Scientist: The target is a C-type lysozyme inhibitor domain-containing protein from Rhodobacterales.

Target sequence: MRSKLLCFLAFAPVVGHAECLPPETQALSCTLPSGGHLELCWTPQNARLAFDKEPGVPAEVSVPLGNVTGLTAADWASSTLRGVGAGYEVYVSGQVAGMNLIRDGGGTSSYTCATGTVNGSLAELNEAALYAPASKEN

Starting minibinder: MSEAERRRENRRLAAGLKDEIPQIIEDAKPTAIKYLQAGDPENYVAYTTAVHQEAAKLKKEILELLA

Predicted structure:
Amino acid sequence: MRSKLLCFLAFAPVVGHAECLPPETQALSCTLPSGGHLELCWTPQNARLAFDKEPGVPAEVSVPLGNVTGLTAADWASSTLRGVGAGYEVYVSGQVAGMNLIRDGGGTSSYTCATGTVNGSLAELNEAALYAPASKEN
Amino acid sequence: MSEAERRRENRRLAAGLKDEIPQIIEDAKPTAIKYLQAGDPENYVAYTTAVHQEAAKLKKEILELLA
């Protein structure tokens, strides 16, 4: 575990947190109070939301950009990803941000970002989503 | 009506719907922020879900017109 591993380990960055990867653009990220992470990433084709339901219990949803509905105003923005069986809302208003998992059968799980950990914005994603075509329709 | 005329009319209608979306959002903002500042996630979700549904309906109409 010595010299070969040194070259091999030149990097093993911990990429277990759902960072956006090229060509994705970051929309919003934060730390959840339980120490988990929330990261919303997108391309012209898809939006991908990764978050920890609990410490160490990751979850992820990816939807076509046409399944995103955005609301953008001064000092408040919200993006909802329409998944199978649930909607996933991410919101931000100043330093208050978080997400809501809204199940079709009822029941909502709410996740609030830890103060001071919010980065990014939803405006560009929401603008792109407004004109994204529904998948494969005439 | 010709196909070209139909497409032109649909673009005109879509532009009108596009102008309505920002107004819906700005009208909703004070209430949404009020619930966030109050730490009231139940009412926030109920309210913003309705706003998102309204916006999604308009988005769907716009995309159908432009298809």
């Amino acid at each position: 575990m010595r010299s070969k591993l040194l070259c091999f380990l030149a990097f093993a960055p911990v990429v277990g947190h759902a960072e956006c990867l090229p060509p994705e653009t970051q929309a919003l990220s934060c730390t959840l109070p339980s120490g988990g992470h929330l990261e919303l990433c997108w391309t012209p084709q898809n939006a991908r939301l990764a978050f920890d339901k609990e410490p160490g219990v990751p979850a992820e949803v990816s939807v076509p950009l046409g399944n995103v509905t955005g609301l953008t105003a001064a000092d408040w923005a919200s993006s909802t990803l329409r998944g199978v069986g649930a909607g996933y809302e991410v919101y931000v208003s100043g330093q208050v941000a978080g997400m809501n998992l809204i199940r079709d059968g009822g029941g909502t799980s709410s996740y609030t970002c830890a103060t001071g950990t919010v980065n990014g914005s939803l405006a560009e994603l929401n603008e792109a989503a407004l004109y994204a075509p529904a998948s494969k329709e005439n | 009506m010709s196909e070209a005329e139909r497409r032109r009319e649909n673009r005109r209608l879509a532009a009108g719907l596009k102008d309505e979306i920002p107004q819906i959002i700005e009208d909703a903002k004070p209430t949404a922020i009020k619930y966030l500042q109050a730490g009231d996630p139940e009412n926030y979700v109920a309210y913003t879900t309705a706003v998102h549904q309204e916006a999604a309906k308009l988005k769907k109409e716009i995309l159908e017109l432009l298809a």

All structures and effects on binding are predicted by computer, not measured.

The first mutant is K18V/E26W. The binder's Lys18 rests against the target's Tyr131, and its Glu26 against the target's Ala73. What happens?

Colleague: The pair is predicted to be strongly deleterious. No reliable complex emerges, so there are no new contacts to inspect. Trading two charged, helix-friendly residues for hydrophobic ones may suit these sites poorly, but neither change can be singled out.

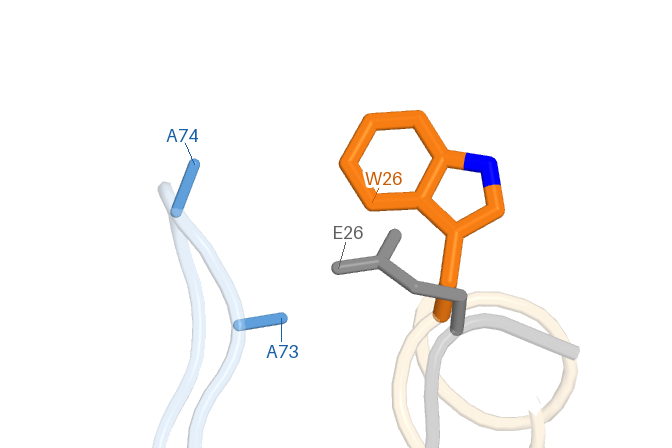
E26W near target Ala73 and Ala74, with the old side chain in gray, the new one in orange and the target's residues in blue. Each close-up shows one of several predicted models, with close polar atoms joined by dashes; the discussion ignores those that don't recur across predictions.

Scientist: How about Y44D/A56S? In the binder's second helix, Tyr44 hydrogen-bonds to target Trp76 and Glu89 and leans on target Tyr91, while Ala56 only grazes target Thr69.

Colleague: That gives a large predicted loss, with no dependable placement of the binder. Aspartate removes the aromatic ring and puts a negative charge near the target's Glu89. Lost packing and repulsion are plausible causes, though the serine may contribute.

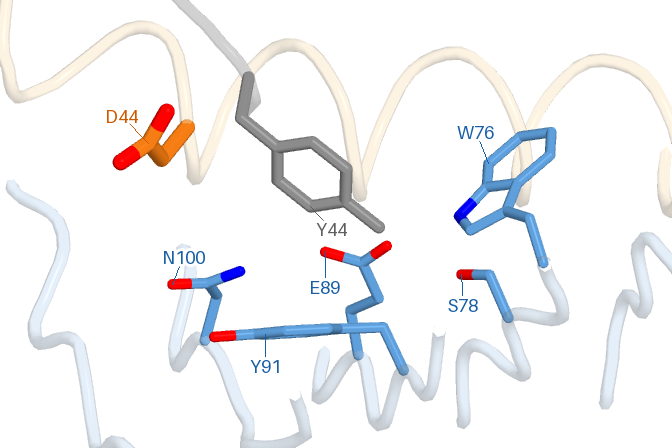
Y44D laid onto the earlier design's pose, with target Trp76, Glu89 and Tyr91.

Scientist: In the same helix, Val45 touches the target's Asn100 and Ile102, and Thr48 touches the target's Trp76. What does V45Q/T48L do?

Colleague: It underperforms badly in silico, and its binding geometry is uncertain. Glutamine brings a longer, polar side chain to a partly hydrophobic patch, and leucine may crowd the target's tryptophan. Either could be responsible.

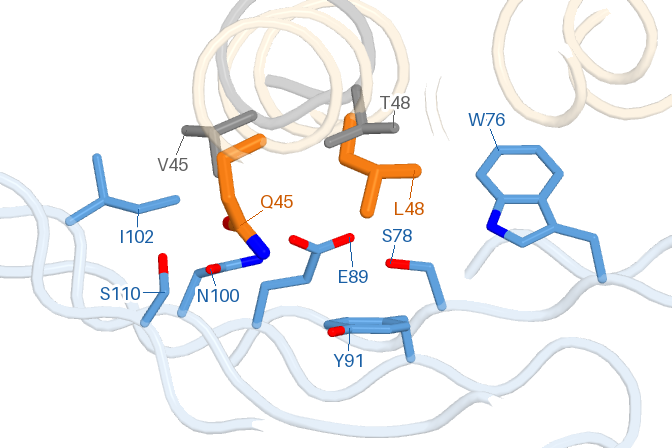
V45Q/T48L laid onto the earlier design's pose, with target Trp76, Asn100 and Ile102.

Scientist: Ala32, in the binder's first helix, also lies against target Trp76. How does A32R fare?

Colleague: The calculation strongly disfavors it and finds no convincing complex. As the only change, the arginine accounts for the loss. A long, charged side chain probably fits poorly where a single methyl group meets the indole ring.

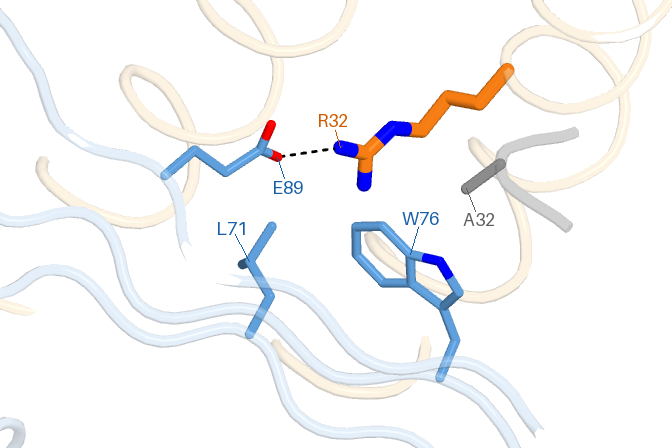
A32R with target Leu71, Trp76 and Glu89.

Scientist: Take E26M/L36T. The binder's Glu26 contacts target Ala73, and its Leu36 sits against target Tyr91 and Val96.

Colleague: The predicted loss is large, and the contacts cannot be read with confidence. Threonine is shorter and more polar than leucine, and less comfortable in a helix, so it may give up that hydrophobic contact. The methionine's share is unknown.

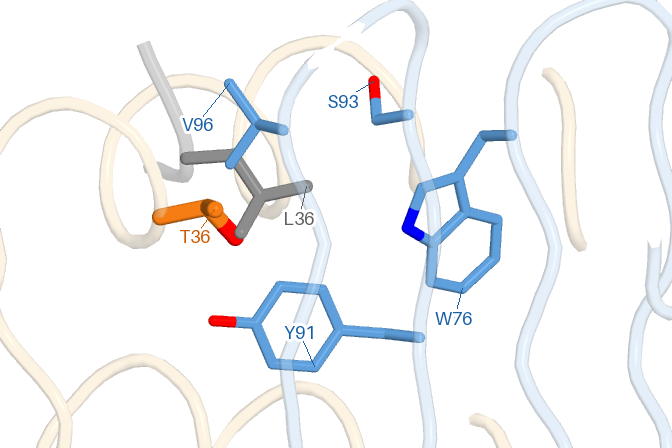
L36T with target Trp76, Tyr91, Ser93 and Val96.

Scientist: The binder's Ile33 is another neighbor of target Trp76. What comes of I33T?

Colleague: It is predicted to be neutral, so the starting sequence remains the best design so far. Thr33 still touches that tryptophan, and binder Ala28 now does too. Threonine shares isoleucine's branched shape, which may be enough to preserve the contact.

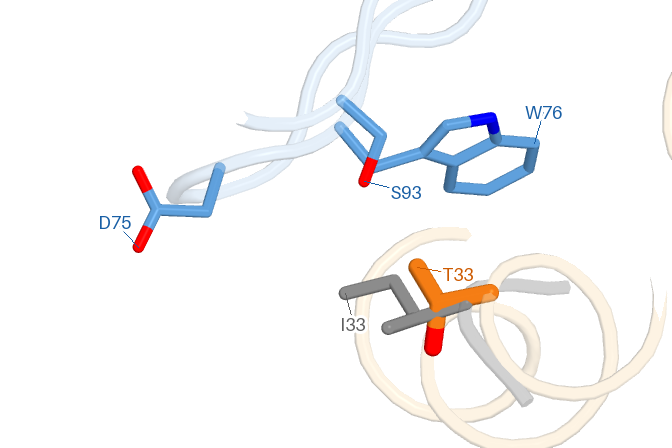
I33T with target Asp75, Trp76 and Ser93.

Scientist: And I25Y? Ile25, in the binder's first helix, nestles against the target's Leu71, Thr72, Ala73 and Trp76.

Colleague: That change is predicted to be strongly deleterious, leaving no trustworthy bound structure. The helix seems to pass close to this stretch of the target, and there is probably too little room for a rigid aromatic ring.

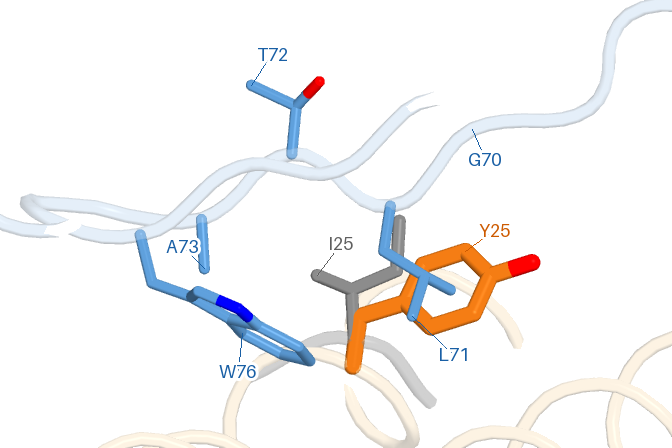
I25Y with target Leu71, Thr72, Ala73 and Trp76.

Scientist: L36I/Y44L alters two binder residues that touch target Tyr91. Leu36 also meets target Val96, and Tyr44 hydrogen-bonds to target Trp76 and Glu89. What is the result?

Colleague: It underperforms in silico. Ile36 contacts target Trp76 in place of the former partners, Leu44 hardly reaches target Glu89, and binder His52 stops packing against target Ser78. Leucine's side chain cannot replace the tyrosine's hydrogen bonds, and neither new residue covers target Tyr91, so both changes may cost something.

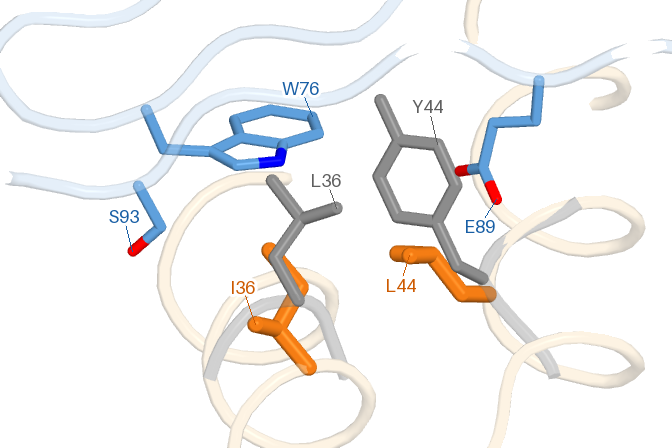
L36I/Y44L with the old binder laid onto the new pose, beside target Trp76, Glu89 and Ser93.

Scientist: What about L36S/L63V? The binder's Leu36 lies on target Tyr91 and Val96, and its Leu63, near the end of the second helix, lies on target Pro133.

Colleague: The calculation heavily disfavors this mutant and cannot place it reliably. Both side chains shrink, and serine offers almost no hydrophobic surface. Lost packing is a reasonable guess, but this pair alone does not show at which site.

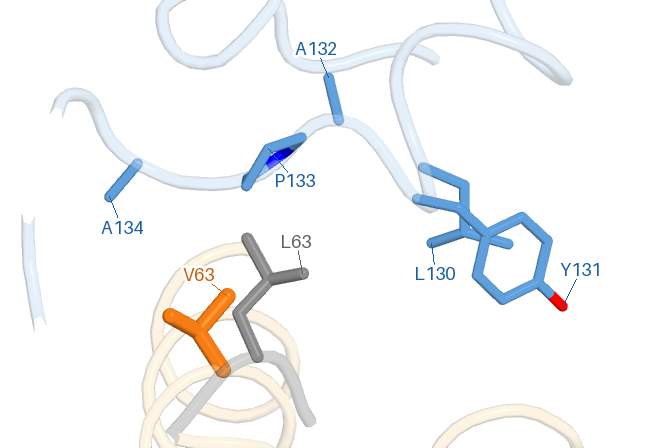
L63V laid onto the earlier design's pose, with target Tyr131, Ala132 and Pro133.

Scientist: Consider T48R/H52T. Binder Thr48 touches target Trp76. Binder His52 hydrogen-bonds to the target's Ser78, Thr80 and Thr69 backbone, and also fits against its Gly70, Leu71 and Ser79.

Colleague: A large loss is predicted, with no well-defined complex. Threonine is probably too short to bridge the target's strands as the histidine ring does, while arginine adds bulk and charge beside the tryptophan. The two effects cannot be separated.

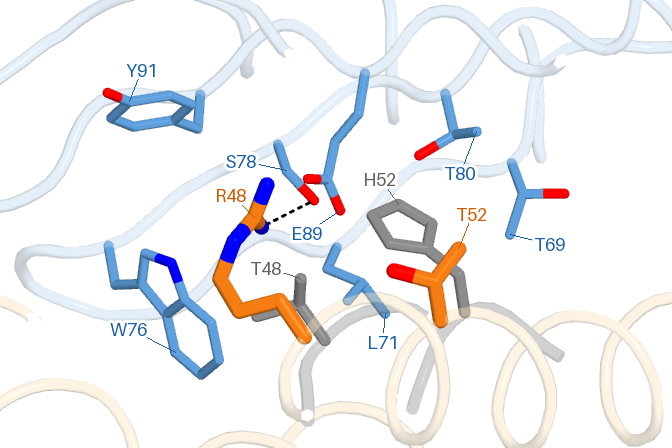
T48R/H52T with target Thr69, Trp76, Ser78 and Thr80.

Scientist: How does K29A/V45D do? Binder Lys29 hydrogen-bonds to the backbone of target Ala74 and lies along target Trp76, while binder Val45 meets target Asn100 and Ile102.

Colleague: It underperforms by a wide margin in silico, and no credible arrangement is found. Alanine cannot make the lysine's hydrogen bond, and aspartate would put a charge against the target's isoleucine. Both could plausibly hurt.

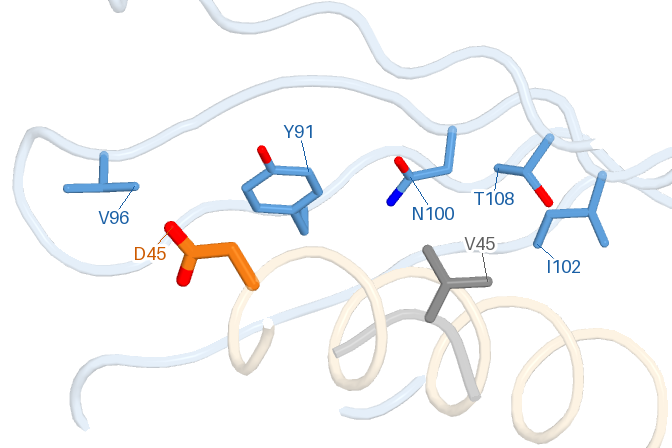
V45D laid onto the earlier design's pose, with target Asn100, Ile102 and Thr108.

Scientist: In I25V/A32L, one binder residue shrinks and another grows. Ile25 contacts target Leu71, Thr72, Ala73 and Trp76, and Ala32 contacts only that tryptophan. Where does this land?

Colleague: It is predicted to be neutral and is not carried forward. Val25 keeps those partners except Thr72, and Leu32 stays on the tryptophan. Binder Thr48 leaves target Trp76 to hydrogen-bond with target Glu89, and binder Lys18 picks up target Leu130. Both changes may be tolerated, or a gain from one may offset a loss from the other.

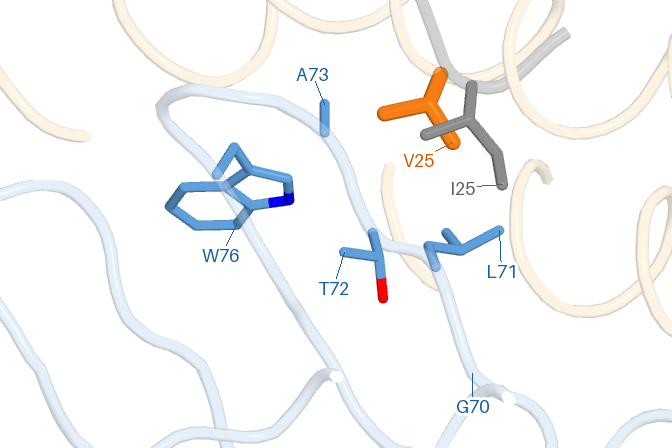
I25V with target Leu71, Thr72, Ala73 and Trp76.

Scientist: What of I33S/K59L? Binder Ile33 touches target Trp76, and binder Lys59 hydrogen-bonds to the backbone of target Gly66 and Ala129.

Colleague: The pair is predicted to be strongly deleterious, and the binding mode is unresolved. Lysine's amino group links two separate stretches of the target chain, which leucine cannot do. That may explain the loss, although serine could also weaken the contact with the tryptophan.

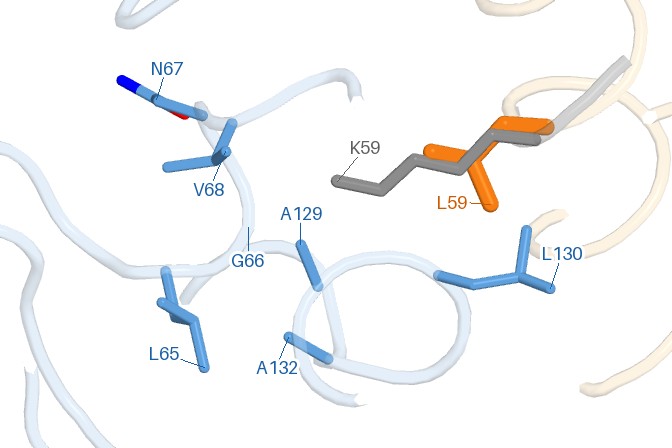
K59L laid onto the earlier design's pose, with target Gly66, Val68 and Ala129.

Scientist: Then I25A, at the binder isoleucine that lies against target Leu71, Thr72, Ala73 and Trp76. What does the calculation say?

Colleague: It gives a large predicted gain, and this mutant becomes the best design so far. Ala25 still touches the target's Leu71, Thr72 and Ala73, while binder Ala28 takes up a contact with target Trp76. A small side chain probably lets the helix settle more comfortably, and alanine also favors helix formation. That fits the heavy loss with tyrosine and the neutral mutant containing valine.

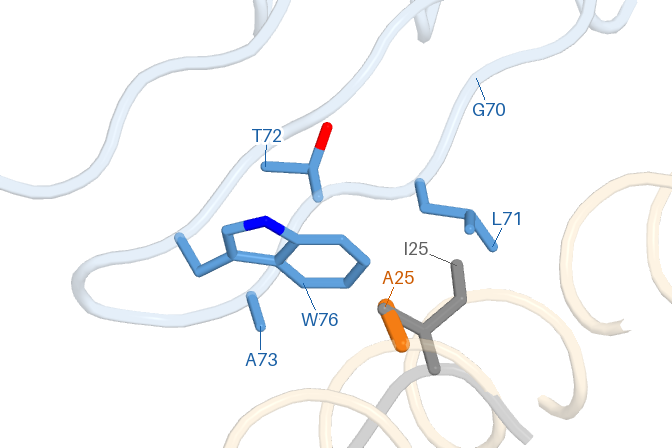
I25A with target Leu71, Thr72, Ala73 and Trp76.

Scientist: With I25A carried forward, binder Leu63 rests on target Tyr131. What does adding L63V do?

Colleague: The calculation has no real preference, so leucine stays. Val63 contacts target Pro133 instead, apparently exchanging one hydrophobic contact for another. This hints that the serine drives the loss in L36S/L63V, although that mutant lacks I25A.

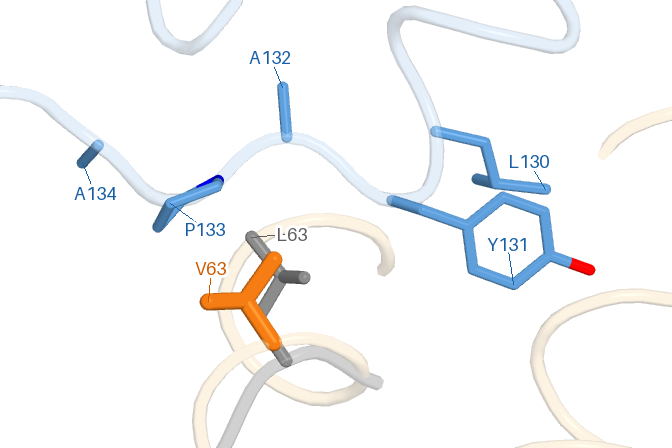
L63V with target Tyr131, Ala132 and Pro133.

Scientist: Binder Ala32 still presents its methyl group to target Trp76. How about A32F?

Colleague: It is disfavored relative to the best design so far. Phe32 reaches target Leu71 as well as Trp76, and the binder's Thr48 and His52 gain hydrogen bonds to target Glu89 and Thr80, respectively. However, the tryptophan loses its contacts with binder Ala28 and Ile33 and its hydrogen bond with binder Tyr44. The large ring seems to disturb the fit around it by more than the new contacts repay.

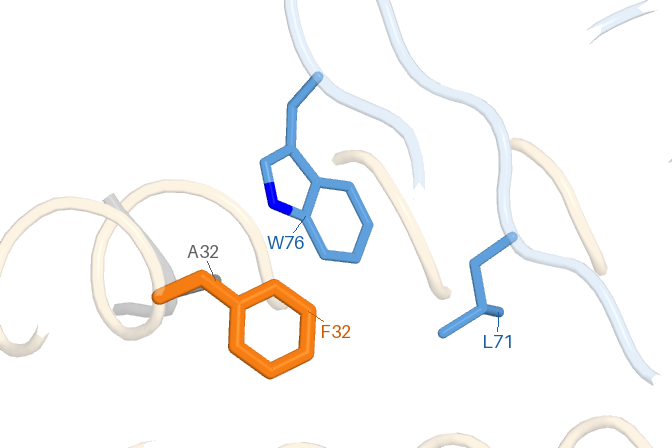
A32F with target Leu71 and Trp76.

Scientist: Now E26D/Y44R. Binder Glu26 touches target Ala73 and here hydrogen-bonds to the backbone of target Ala74. Binder Tyr44 bonds to target Trp76 and Glu89 and leans on target Tyr91.

Colleague: The predicted loss is large. Arg44 forms a salt bridge with target Glu89, but Asp26 only brushes target Ala73 and Ala74, and the binder shifts. Its Lys29 pairs with target Asp75, and its Pro41 and Glu42 meet target Asn100 and Ile102. Meanwhile its Ala25 leaves target Leu71 and Thr72, and its Lys18 leaves target Tyr131. New charge pairs apparently cannot make up for the original seating, whichever change causes the shift.

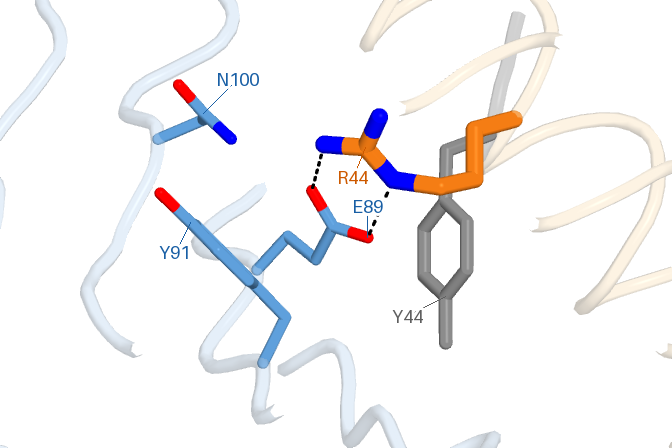
Y44R with the old binder laid onto the new pose, beside target Glu89, Tyr91 and Asn100.

Scientist: P22G/P41S replaces a proline in each binder helix. Pro22 just skims target Thr72, and Pro41 just skims target Ser110. What follows?

Colleague: This mutant outperforms the best design so far in silico, and both changes are kept. Gly22 and Ser41 remain as marginal at the interface as the prolines. Elsewhere, binder Ile62 gains contacts with target Leu130 and Tyr131, while binder Lys18 loses that tyrosine. The local contacts do not explain the gain. Removing proline's backbone constraint may let the helices adjust, but neither change can be credited alone.

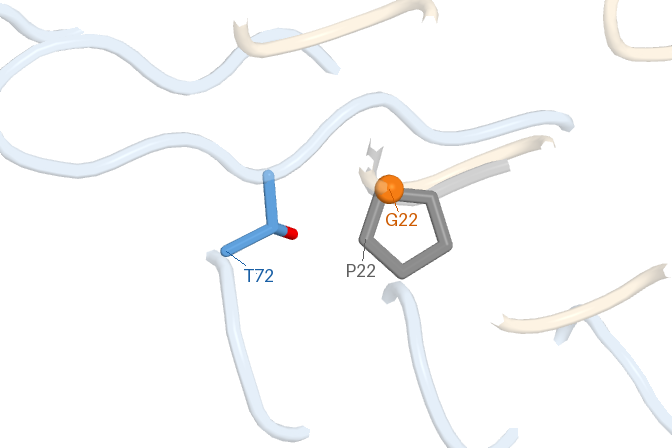
P22G with target Thr72.

Scientist: Which design is best overall?

Colleague: The one carrying P22G/I25A/P41S, which the calculation strongly favors over the start.

Its sequence is: MSEAERRRENRRLAAGLKDEIGQIAEDAKPTAIKYLQAGDSENYVAYTTAVHQEAAKLKKEILELLA

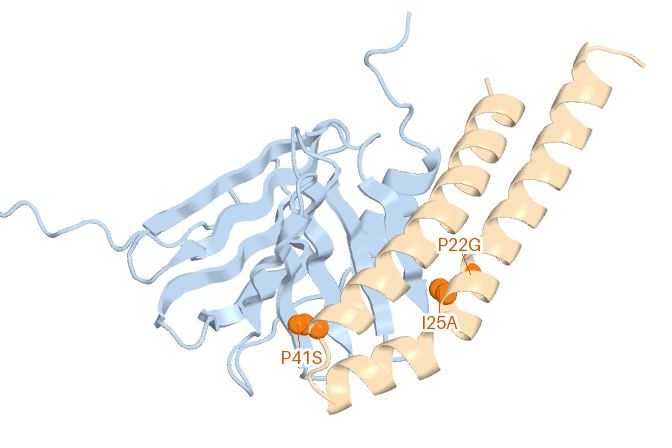
The whole final complex, with the target in pale blue, the binder in pale orange and the side chains that differ from the start as orange spheres.

Scientist: So what does this target want from a binder?

Colleague: The predictions favor a close fit around the target's Trp76, supplied by the binder's Ala28, Lys29, Ala32, Ile33 and Thr48. The clearest preference is for a small residue at binder position 25, against target Leu71 to Ala73. Alanine also suits position 32, where leucine is tolerated alongside I25V, and position 33 accepts threonine.

In the modelled second helix, Tyr44 provides a ring and hydrogen bonds to target Trp76 and Glu89, His52 bonds to target Thr69 and Ser78, and Lys59 bonds to the backbone of target Gly66, Val68 and Ala129. Hydrophobic binder residues complete the surface: Leu36 on target Tyr91, Val45 on target Ile102, and Ile62, Leu63 and Leu66 around target Tyr131, with valine acceptable at 63. Replacing the prolines at 22 and 41 together is also favored.

The calculations argue against an aromatic ring at binder position 25 or 32, and against arginine at 32. They also disfavor mutants that put polar residues at 36 or 45 or give up Lys29, Tyr44, His52 or Lys59, though that evidence comes from paired changes. Extra bulk and new salt bridges are not expected to help if they disturb the existing fit.